# Nanobody variants against a Bacillota VRR-NUC domain-containing protein

Target sequence: MGWQSTTKSDPERQVEKYLTDKISNLGGLPWKFTSPGTAGVPDRIIIMNGLICFVELKRPRGGRISDMQQWRIEQLRKQGMKAYVIKNKEEVDYLVEHMMKGNLPE

Starting nanobody, numbered sequentially rather than by an antibody scheme: AVQLQASGGGFVQPGGSLRLSCAASGFHLDIYTMGWFRQAPGKEREFVSAINSYGGSTYYADSVKGRFTISRDNSKNTVYLQMNSLRAEDTATYYCAATDGLVRLPRFSKNYQYWGQGTQVTVSS

Computed backbone of the complex, before any changes:
Amino acid sequence: MGWQSTTKSDPERQVEKYLTDKISNLGGLPWKFTSPGTAGVPDRIIIMNGLICFVELKRPRGGRISDMQQWRIEQLRKQGMKAYVIKNKEEVDYLVEHMMKGNLPE
Amino acid sequence: AVQLQASGGGFVQPGGSLRLSCAASGFHLDIYTMGWFRQAPGKEREFVSAINSYGGSTYYADSVKGRFTISRDNSKNTVYLQMNSLRAEDTATYYCAATDGLVRLPRFSKNYQYWGQGTQVTVSS
């Protein structure tokens, strides 16, 4: 009764929490991105060390970006912004390592 | 459903050229990192080449650098592998693979979530 289930939490939320905690602990801003009236925008804007990028989060297995989400990423990239799909903690670490060095993955 | 179709394999003499194609259906390749891998009978699958989508960086195994060129044509939803100066050791089944993730090490097959059927390349006199 008093012992909590060990059922895994939502894998996408686990990746998102890892990202937001890591960015915040390093003094960055992992703000939730919303655009009322505009569907499919990436989940997060990451601001750190003079850099900004957009991140769409998906679960490690079976996570698939929707057609609308893909189109939004394409739009952002066409405007010269960096936008990424991140599916696990290793990919978070890769992004953060670049941002700590003052650049973004290319 | 997401599908990748590799094609363009065949028989070629040493020193010849082939162009492989990997066409996608069920998704747009624009945001995907695309990779080519190959496997000869009795050998482990090995990395050949990759191209990412967020900066356009290309990657090549040392054994193919200077001879193979990866490219993408988003209007045709297709990735190409131009293979020049072919050698007997290039004989293998070639597979294309895709991931939309931000991948540090595109040479590792575990990082790809979608895989095509193979196309056979045979380099022989």
């Amino acid at each position: 009764m008093g012992w909590q289930s060990t059922t895994k939490s939502d894998p996408e939320r686990q990746v998102e929490k890892y990202l937001t905690d890591k960015i915040s602990n390093l003094g960055g801003l992992p703000w939730k991105f919303t655009s009322p009236g505009t569907a499919g925008v990436p989940d997060r804007i990451i601001i750190m060390n003079g850099l900004i990028c957009f991140v769409e989060l998906k679960r490690p297995r079976g996570g698939r970006i929707s057609d609308m989400q893909q189109w939004r990423i394409e739009q952002l990239r066409k405007q010269g912004m960096k936008a990424y799909v991140i599916k696990n903690k290793e990919e978070v670490d890769y992004l953060v390592e670049h941002m700590m060095k003052g650049n973004l993955p290319e | 459903a997401v599908q990748l179709q590799a094609s363009g394999g065949g028989f070629v003499q040493p020193g010849g050229s082939l162009r492989l194609s990997c066409a996608a259906s069920g998704f747009h390749l624009d945001i995907y990192t695309m990779g080519w891998f190959r496997q000869a009978p009795g050998k482990e699958r090995e990395f050949v080449s990759a191209i990412n989508s967020y900066g356009g960086s290309t990657y090549y195994a040392d054994s193919v650098k200077g001879r193979f060129t990866i490219s993408r044509d988003n209007s045709k939803n297709t990735v190409y592998l131009q293979m020049n100066s072919l050698r007997a050791e290039d004989t293998a089944t070639y597979y294309c693979a895709a991931t939309d993730g931000l991948v540090r090490l595109p040479r590792f097959s575990k990082n790809y979530q979608y895989w095509g059927q193979g196309t056979q390349v045979t380099v022989s006199s």

None of these binders was made or assayed; all structures and binding effects are computed predictions.

## CDR3 and the target's Tyr94 helix

Candidate 1 combined p.Gly101Lys and p.Arg104Met. Binder Gly101 had grazed target Val85, Lys87 and Glu91, while Arg104 lay against target Tyr94 and formed a salt bridge with Glu97. Relative to the starting design, the pair was predicted to be strongly detrimental to binding. No reliable pose emerged; crowding at 101 or loss of the salt bridge could have been responsible. The starting design remained the current lead.

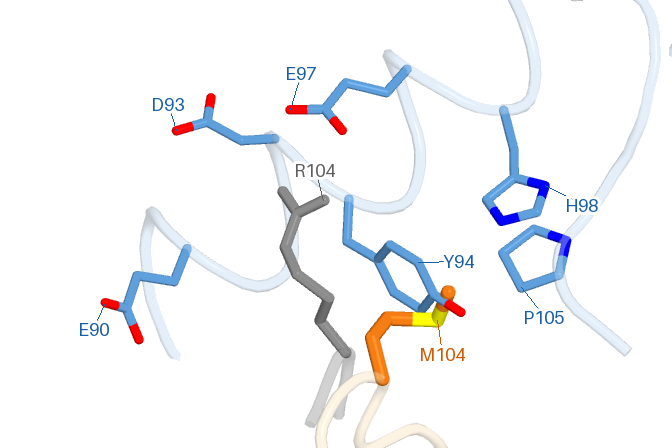
The p.Arg104Met site overlaid on the earlier pose, with the old side chain gray, the new one orange, and target residues including Tyr94 and Glu97 blue. In every panel, a dashed line is a polar contact in that particular model; the text follows the consensus of the predictions, so the two can differ.

Candidate 2 replaced the same glycine through p.Gly101Phe and added p.Lys110Arg at a position without steady target contact. In this variant, the binder's predicted hold on the target was much weaker. Its placement was uncertain, but both substitutions of Gly101 were bulky, suggesting limited room or a need for glycine's flexibility.

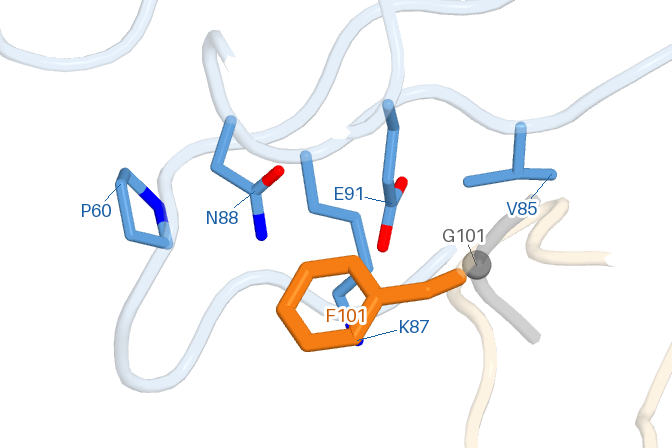
The p.Gly101Phe site overlaid on the earlier pose, near target Val85, Lys87 and Glu91.

## CDR2 and the target's C-terminal end

Candidate 3 carried p.Tyr54Glu and p.Arg104Gln. Binder Tyr54 had rested against target Tyr84, Pro105 and Glu106, with a backbone hydrogen bond to Lys82; Arg104 had paired with target Glu97. Together, the mutations appeared in the prediction to disfavor binding heavily. No dependable pose was available, though neutral glutamine could not have preserved the salt bridge.

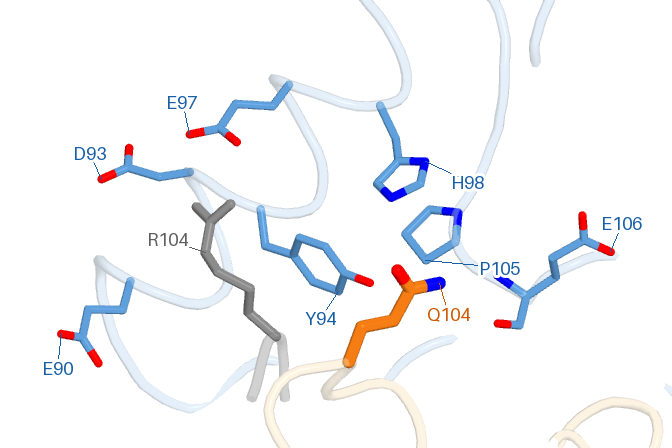
The p.Arg104Gln site overlaid on the earlier pose, near target Tyr94 and Glu97.

Candidate 4 joined p.Leu29Tyr, at a CDR1 position lacking stable target contact, to p.Tyr54Phe, which removed the hydroxyl from the ring beside target Tyr84. Of the two designs, the better predicted binder was the current lead, by far. The variant could not be placed reliably, leaving no contacts to explain the result.

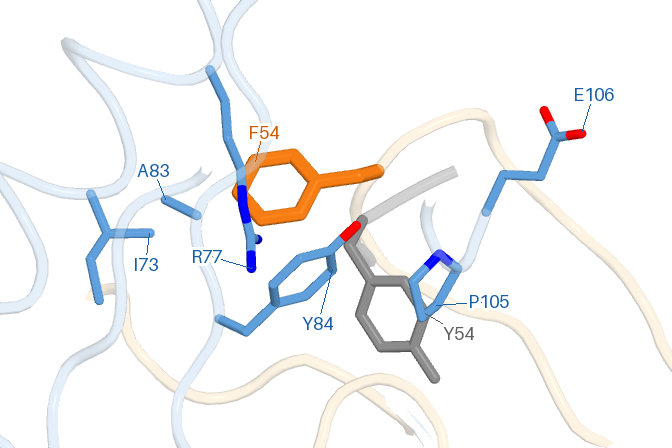
The p.Tyr54Phe site overlaid on the earlier pose, near target Tyr84, Pro105 and Glu106.

## CDR1 and the surface around target Lys87

Candidate 5 introduced p.Ile31Asn and p.Asp100Tyr. Binder Ile31 had nestled among target Ile65, Gln70, Ile73 and Arg77, and Asp100 had formed a salt bridge with target Lys87. Relative to the current lead, the pair was expected to be highly detrimental to binding. The pose was unresolved; lost hydrophobic packing and lost charge pairing were both plausible causes.

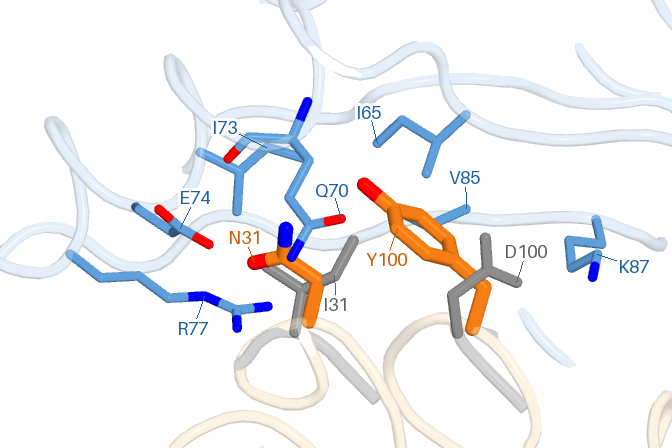
The p.Asp100Tyr and p.Ile31Asn sites overlaid on the earlier pose, with target Ile65, Ile73 and Lys87.

Candidate 6 carried p.Gly26Asn and p.Ser53Ala. The backbone of binder Gly26 had hydrogen-bonded to target Arg64, and Ser53 had engaged target Arg77 through both backbone and side chain. The variant's modelled hold on the target was much weaker. No clear pose resulted, but alanine's missing hydroxyl or reduced backbone freedom at 26 may have mattered.

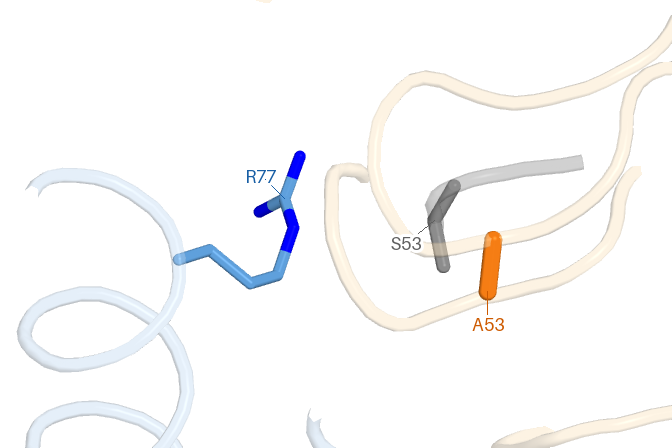
The p.Ser53Ala site beside target Arg77.

Candidate 7 made one CDR3 mutation, p.Gln113Asp, where glutamine had hydrogen-bonded to target Lys87. Taken on its own, it was predicted to favor binding, and the variant became the current lead. Asp113 formed a salt bridge with that lysine, joining binder Asp100. The added charge attraction probably outweighed the loss of the backbone hydrogen bond from binder Ser53 to target Arg77.

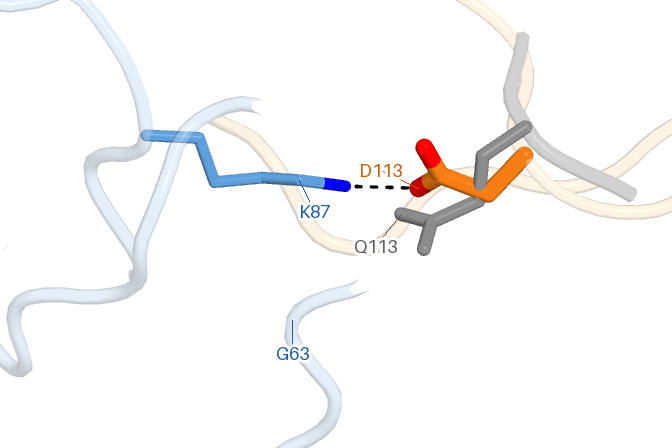
The p.Gln113Asp site with target Gly63 and Lys87.

Candidate 8 added p.Thr99Asn, changing a threonine that only brushed target Lys87. Between the current lead and this variant, the lead was much the better predicted binder. No trustworthy pose emerged, and so faint a contact did not explain the drop. The branched threonine may have helped to shape the base of CDR3.

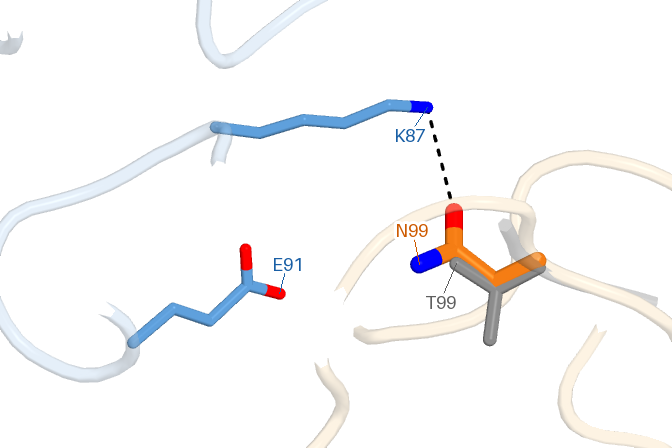
The p.Thr99Asn site with target Lys87 and Glu91.

## The target's Tyr84 patch and Glu74 helix

Candidate 9 combined p.Tyr54Leu and p.Leu102Phe. Both original residues had touched target Tyr84 and Pro105. Binder Leu102 also sat against target Ile86, Tyr94 and Leu95, while its backbone hydrogen-bonded to Glu91 and the Val85 backbone. The pair was predicted to be severely detrimental to binding relative to the current lead. The binding geometry was uncertain; phenylalanine may have been too large for the leucine's site.

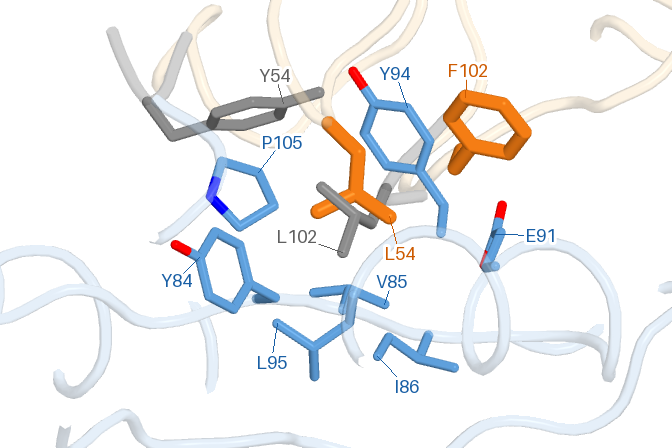
The p.Leu102Phe and p.Tyr54Leu sites with target Tyr84, Ile86, Tyr94 and Pro105.

Candidate 10 carried p.Asp30Ser and p.Tyr54Ser. Binder Asp30 had pressed against the similarly charged target Glu74, and Tyr54 had covered target Tyr84, Pro105 and Glu106. In this variant, the predicted hold on the target was stronger, and both serines joined Asp113 in the current lead.

Ser30 hydrogen-bonded to target Gln70 and Glu74, whereas Ser54 made no lasting contact. Binder Ser57 shifted its hydrogen bond from the backbone to the side chain of target Glu106. Exchanging repulsion for hydrogen bonds was a plausible benefit, although this candidate did not separate the mutations. The ring at 54 was apparently dispensable here.

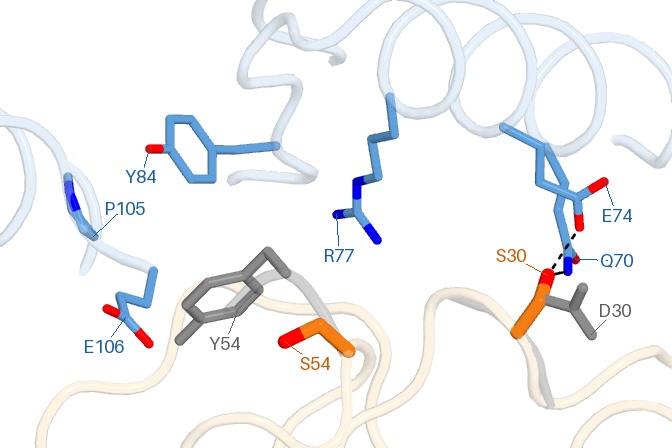
The p.Asp30Ser and p.Tyr54Ser sites with target Gln70, Glu74, Tyr84 and Glu106.

Candidate 11 introduced p.Ser30Gln and p.Asp100Val. Binder Ser30 had bonded to target Gln70 and Glu74, while Asp100 had touched target Val85 and paired with Lys87. Taken together, the mutations were computed to disfavor binding strongly. Gln30 still touched Glu74 but lacked the hydrogen bonds, and Val100 lay against target Ile65 and Val85. Binder Thr99 gained a hydrogen bond to Lys87, and Gly26 lost its bond to target Arg64. The gains probably could not repay the lost polar interactions.

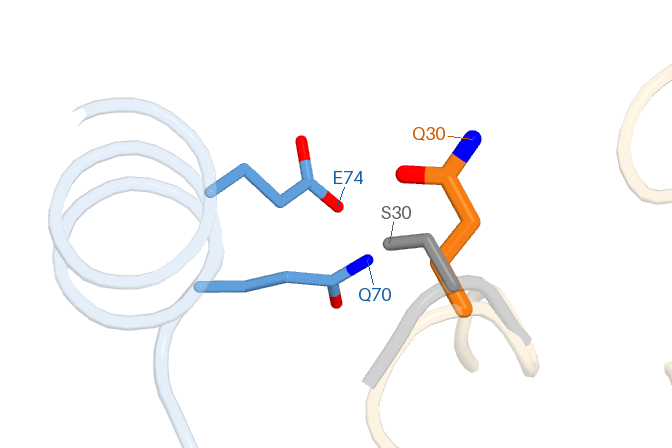
The p.Ser30Gln site with target Gln70 and Glu74.

Candidate 12 paired p.Ile31His, at the residue lying against target Ile65 and Ile73, with p.Ser53Glu, at the serine bonded to target Arg77. Of the two designs, the current lead was predicted to bind far better. The variant had no convincing pose. Glutamate might have attracted Arg77, but its length, or a polar ring among the isoleucines, could have spoiled the fit.

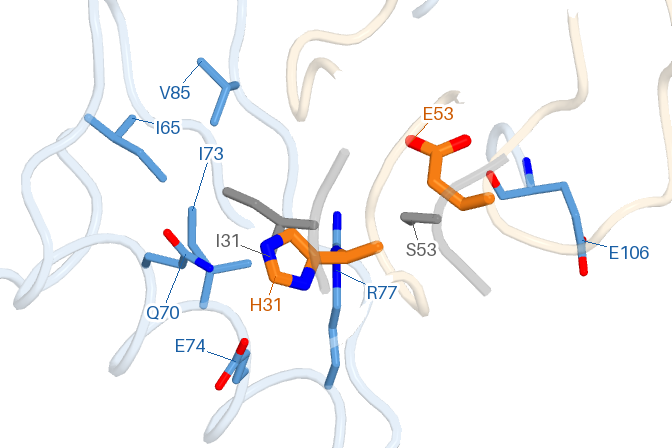
The p.Ile31His and p.Ser53Glu sites with target Ile65, Ile73 and Arg77.

Candidate 13 contained only p.Ile31Leu, at the side chain contacting target Ile65, Gln70, Ile73 and Arg77. Relative to the current lead, it was expected to be markedly detrimental to binding. Leu31 exchanged Arg77 for Glu74, and binder Asp100 lost contact with target Val85, although binder His28 and Asn52 gained contacts. These small shifts did not readily explain so large an effect. Because the two side chains are isomers, the position of the branch probably mattered.

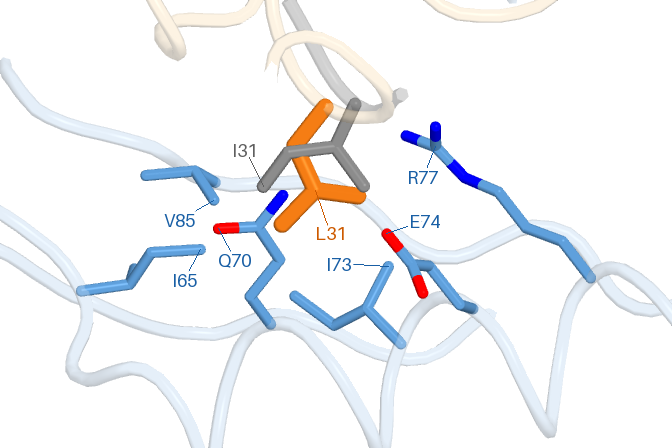
The p.Ile31Leu site with target Ile65, Gln70, Ile73, Glu74 and Arg77.

Candidate 14 combined p.His28Val and p.Asp100Phe. Binder His28 had made a backbone hydrogen bond to target Gln70, and Asp100 a salt bridge to target Lys87. The variant's computed hold on the target was far weaker. Val28 leaned on Gln70, and Phe100 spread across target Lys58, Gly63, Ile65, Val85 and Lys87, with a backbone hydrogen bond to Lys87. Elsewhere, CDR1 contacts rearranged and CDR2 gained hydrogen bonds to target Glu106. Broader packing seemingly could not offset the missing salt bridge, the altered CDR1, or both.

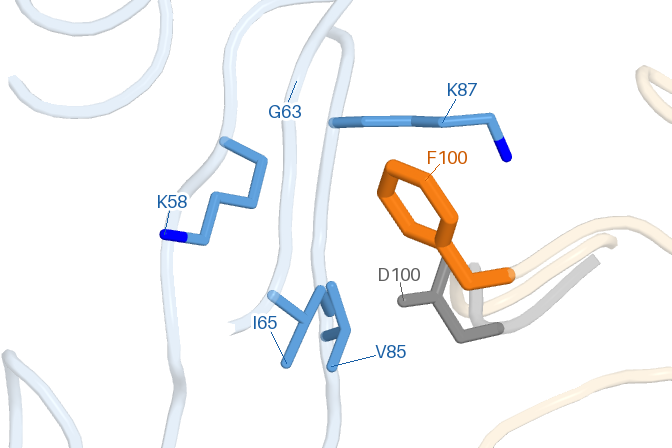
The p.Asp100Phe site with target Lys58, Ile65, Val85 and Lys87.

## The CDR3 tip and neighboring loops

Candidate 15 carried p.Asn52Val and p.Leu102Ile. Binder Asn52 had only skimmed target Glu106, whereas Leu102 had occupied the hydrophobic patch around target Ile86. As a pair, the mutations appeared in the prediction to disfavor binding sharply. No pose could be assigned with confidence. Branching nearer the backbone at 102 may have disturbed packing, though an effect of Val52 could not be excluded.

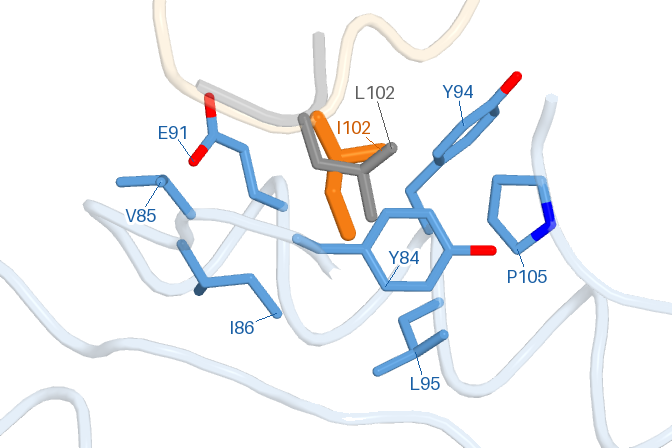
The p.Leu102Ile site with target Tyr84, Ile86, Tyr94 and Leu95.

Candidate 16 introduced p.Ser30Asp and p.Arg104Ser, changing the binder's partners for target Glu74 and Glu97, respectively. Of the variant and the current lead, the better predicted binder was the lead, by a wide margin. Asp30 lost the serine's hydrogen bonds and again put negative charge beside Glu74. Ser104 still touched target Tyr94 but made no salt bridge. Poorer charge matching at either site was a likely cause.

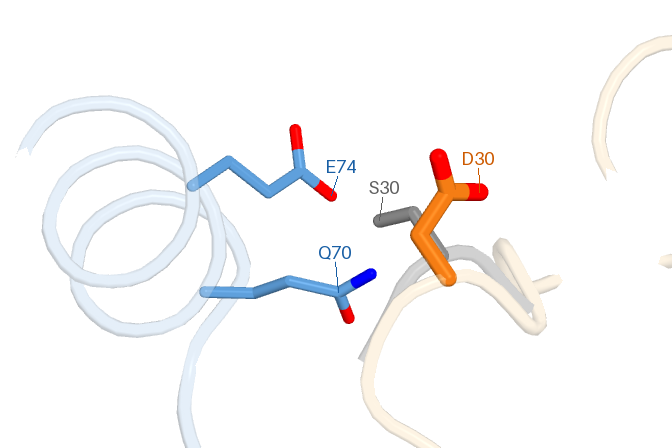
The p.Ser30Asp site with target Gln70 and Glu74.

Candidate 17 combined p.Leu102Val and p.Arg104Tyr. Both original side chains had rested on target Tyr94, with the arginine also reaching Glu97. Compared with the current lead, the pair was predicted to be very detrimental to binding. The pose remained undetermined. Valine may have underfilled the hydrophobic patch, and tyrosine offered no positive charge for Glu97.

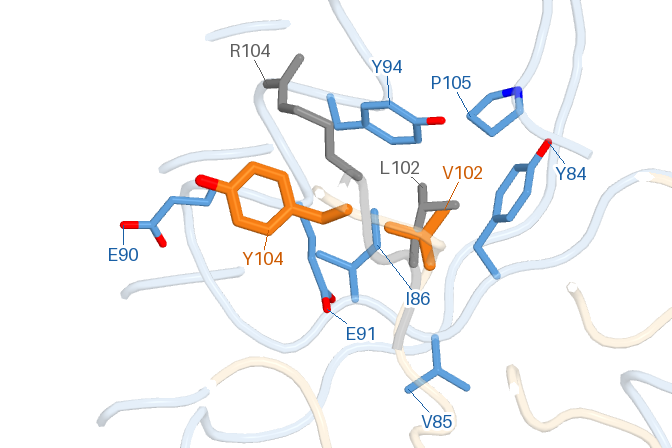
The p.Leu102Val and p.Arg104Tyr sites with target Tyr84, Ile86 and Tyr94.

Candidate 18 carried p.His28Tyr and p.Arg104Trp. Binder His28 had bonded through its backbone to target Gln70, and Arg104 had engaged target Tyr94 and Glu97. In this variant, the modelled hold on the target was much weaker. Tyr28 kept the backbone bond, but Trp104 found no stable contact. Losing the arginine's interactions plausibly outweighed new contacts from binder Thr99 and Val103, although Tyr28 may also have contributed.

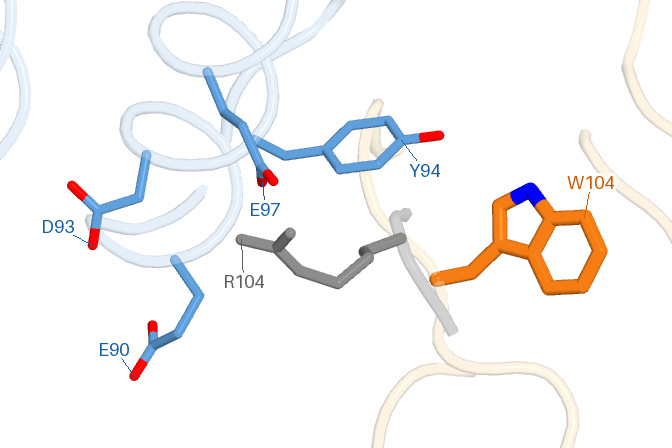
The p.Arg104Trp site with target Glu90, Asp93, Tyr94 and Glu97.

Candidate 19 introduced p.Val103Ile and p.Pro106Arg. Binder Val103 had lightly touched target Glu91 and Tyr94, and binder Pro106 had no persistent target contact. Taken together, the mutations were predicted to favor binding, and both entered the current lead. Ile103 kept the same faint contacts and Arg106 only grazed Tyr94, so their direct contacts did not explain the gain. Extra positive charge near the acidic helix, or a change in loop shape, may have helped.

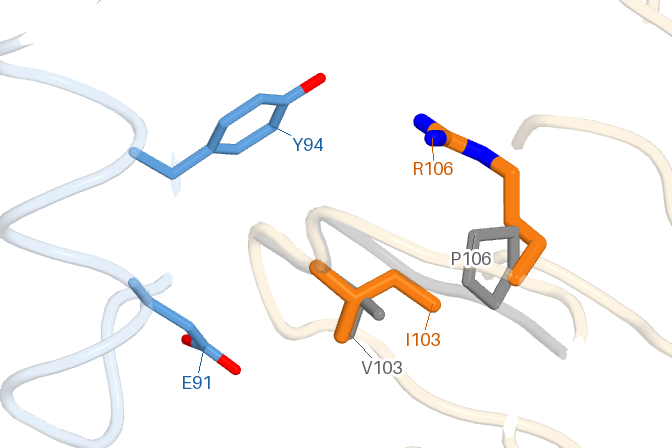
The p.Val103Ile and p.Pro106Arg sites with target Glu91 and Tyr94.

## The whole interface

The best design overall was candidate 19, carrying p.Asp30Ser, p.Tyr54Ser, p.Val103Ile, p.Pro106Arg and p.Gln113Asp. It was predicted to bind far better than the starting nanobody. Its confidently modelled interface also included binder Val2 against target Arg64 and a salt bridge from binder Lys110 to target Glu90.

Final sequence: AVQLQASGGGFVQPGGSLRLSCAASGFHLSIYTMGWFRQAPGKEREFVSAINSSGGSTYYADSVKGRFTISRDNSKNTVYLQMNSLRAEDTATYYCAATDGLIRLRRFSKNYDYWGQGTQVTVSS

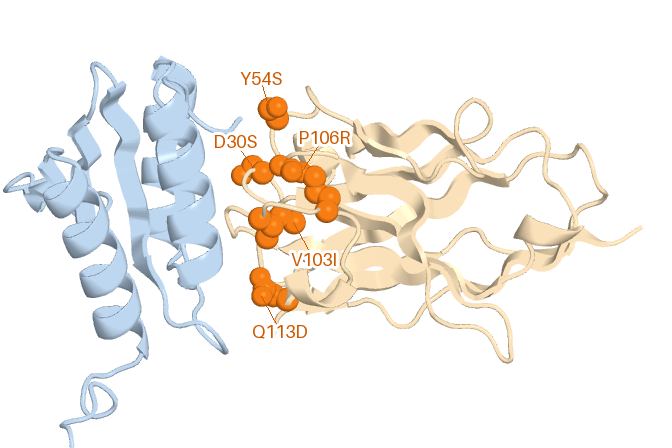
The final complex, with the target pale blue, the binder pale orange and side chains that differ from the start as orange spheres.

The predictions favored a binder with two closely fitted aliphatic side chains: Leu102 on the patch formed by target Tyr84, Ile86, Tyr94, Leu95 and Pro105, and Ile31 against target Ile65, Gln70 and Ile73. Around them, they favored complementary charges, with binder Asp100 and Asp113 facing target Lys87, and binder Arg104 and Lys110 facing target Glu97 and Glu90. Small hydroxyl side chains suited the polar contacts: binder Ser30 with target Gln70 and Glu74, Ser53 with target Arg77, and Ser57 with target Glu106. Binder position 54 did not need an aromatic ring.

The predictions argued against an acidic residue at binder position 30, bulk at 101, and trading the charges at 100 or 104 for neutral side chains, even ones that touched more of the target. They also disfavored reshaping Leu102. These warnings rested on paired mutations, whereas p.Ile31Leu and p.Thr99Asn each greatly weakened predicted binding alone, favoring retention of the beta-branched Ile31 and Thr99 even over residues of similar size.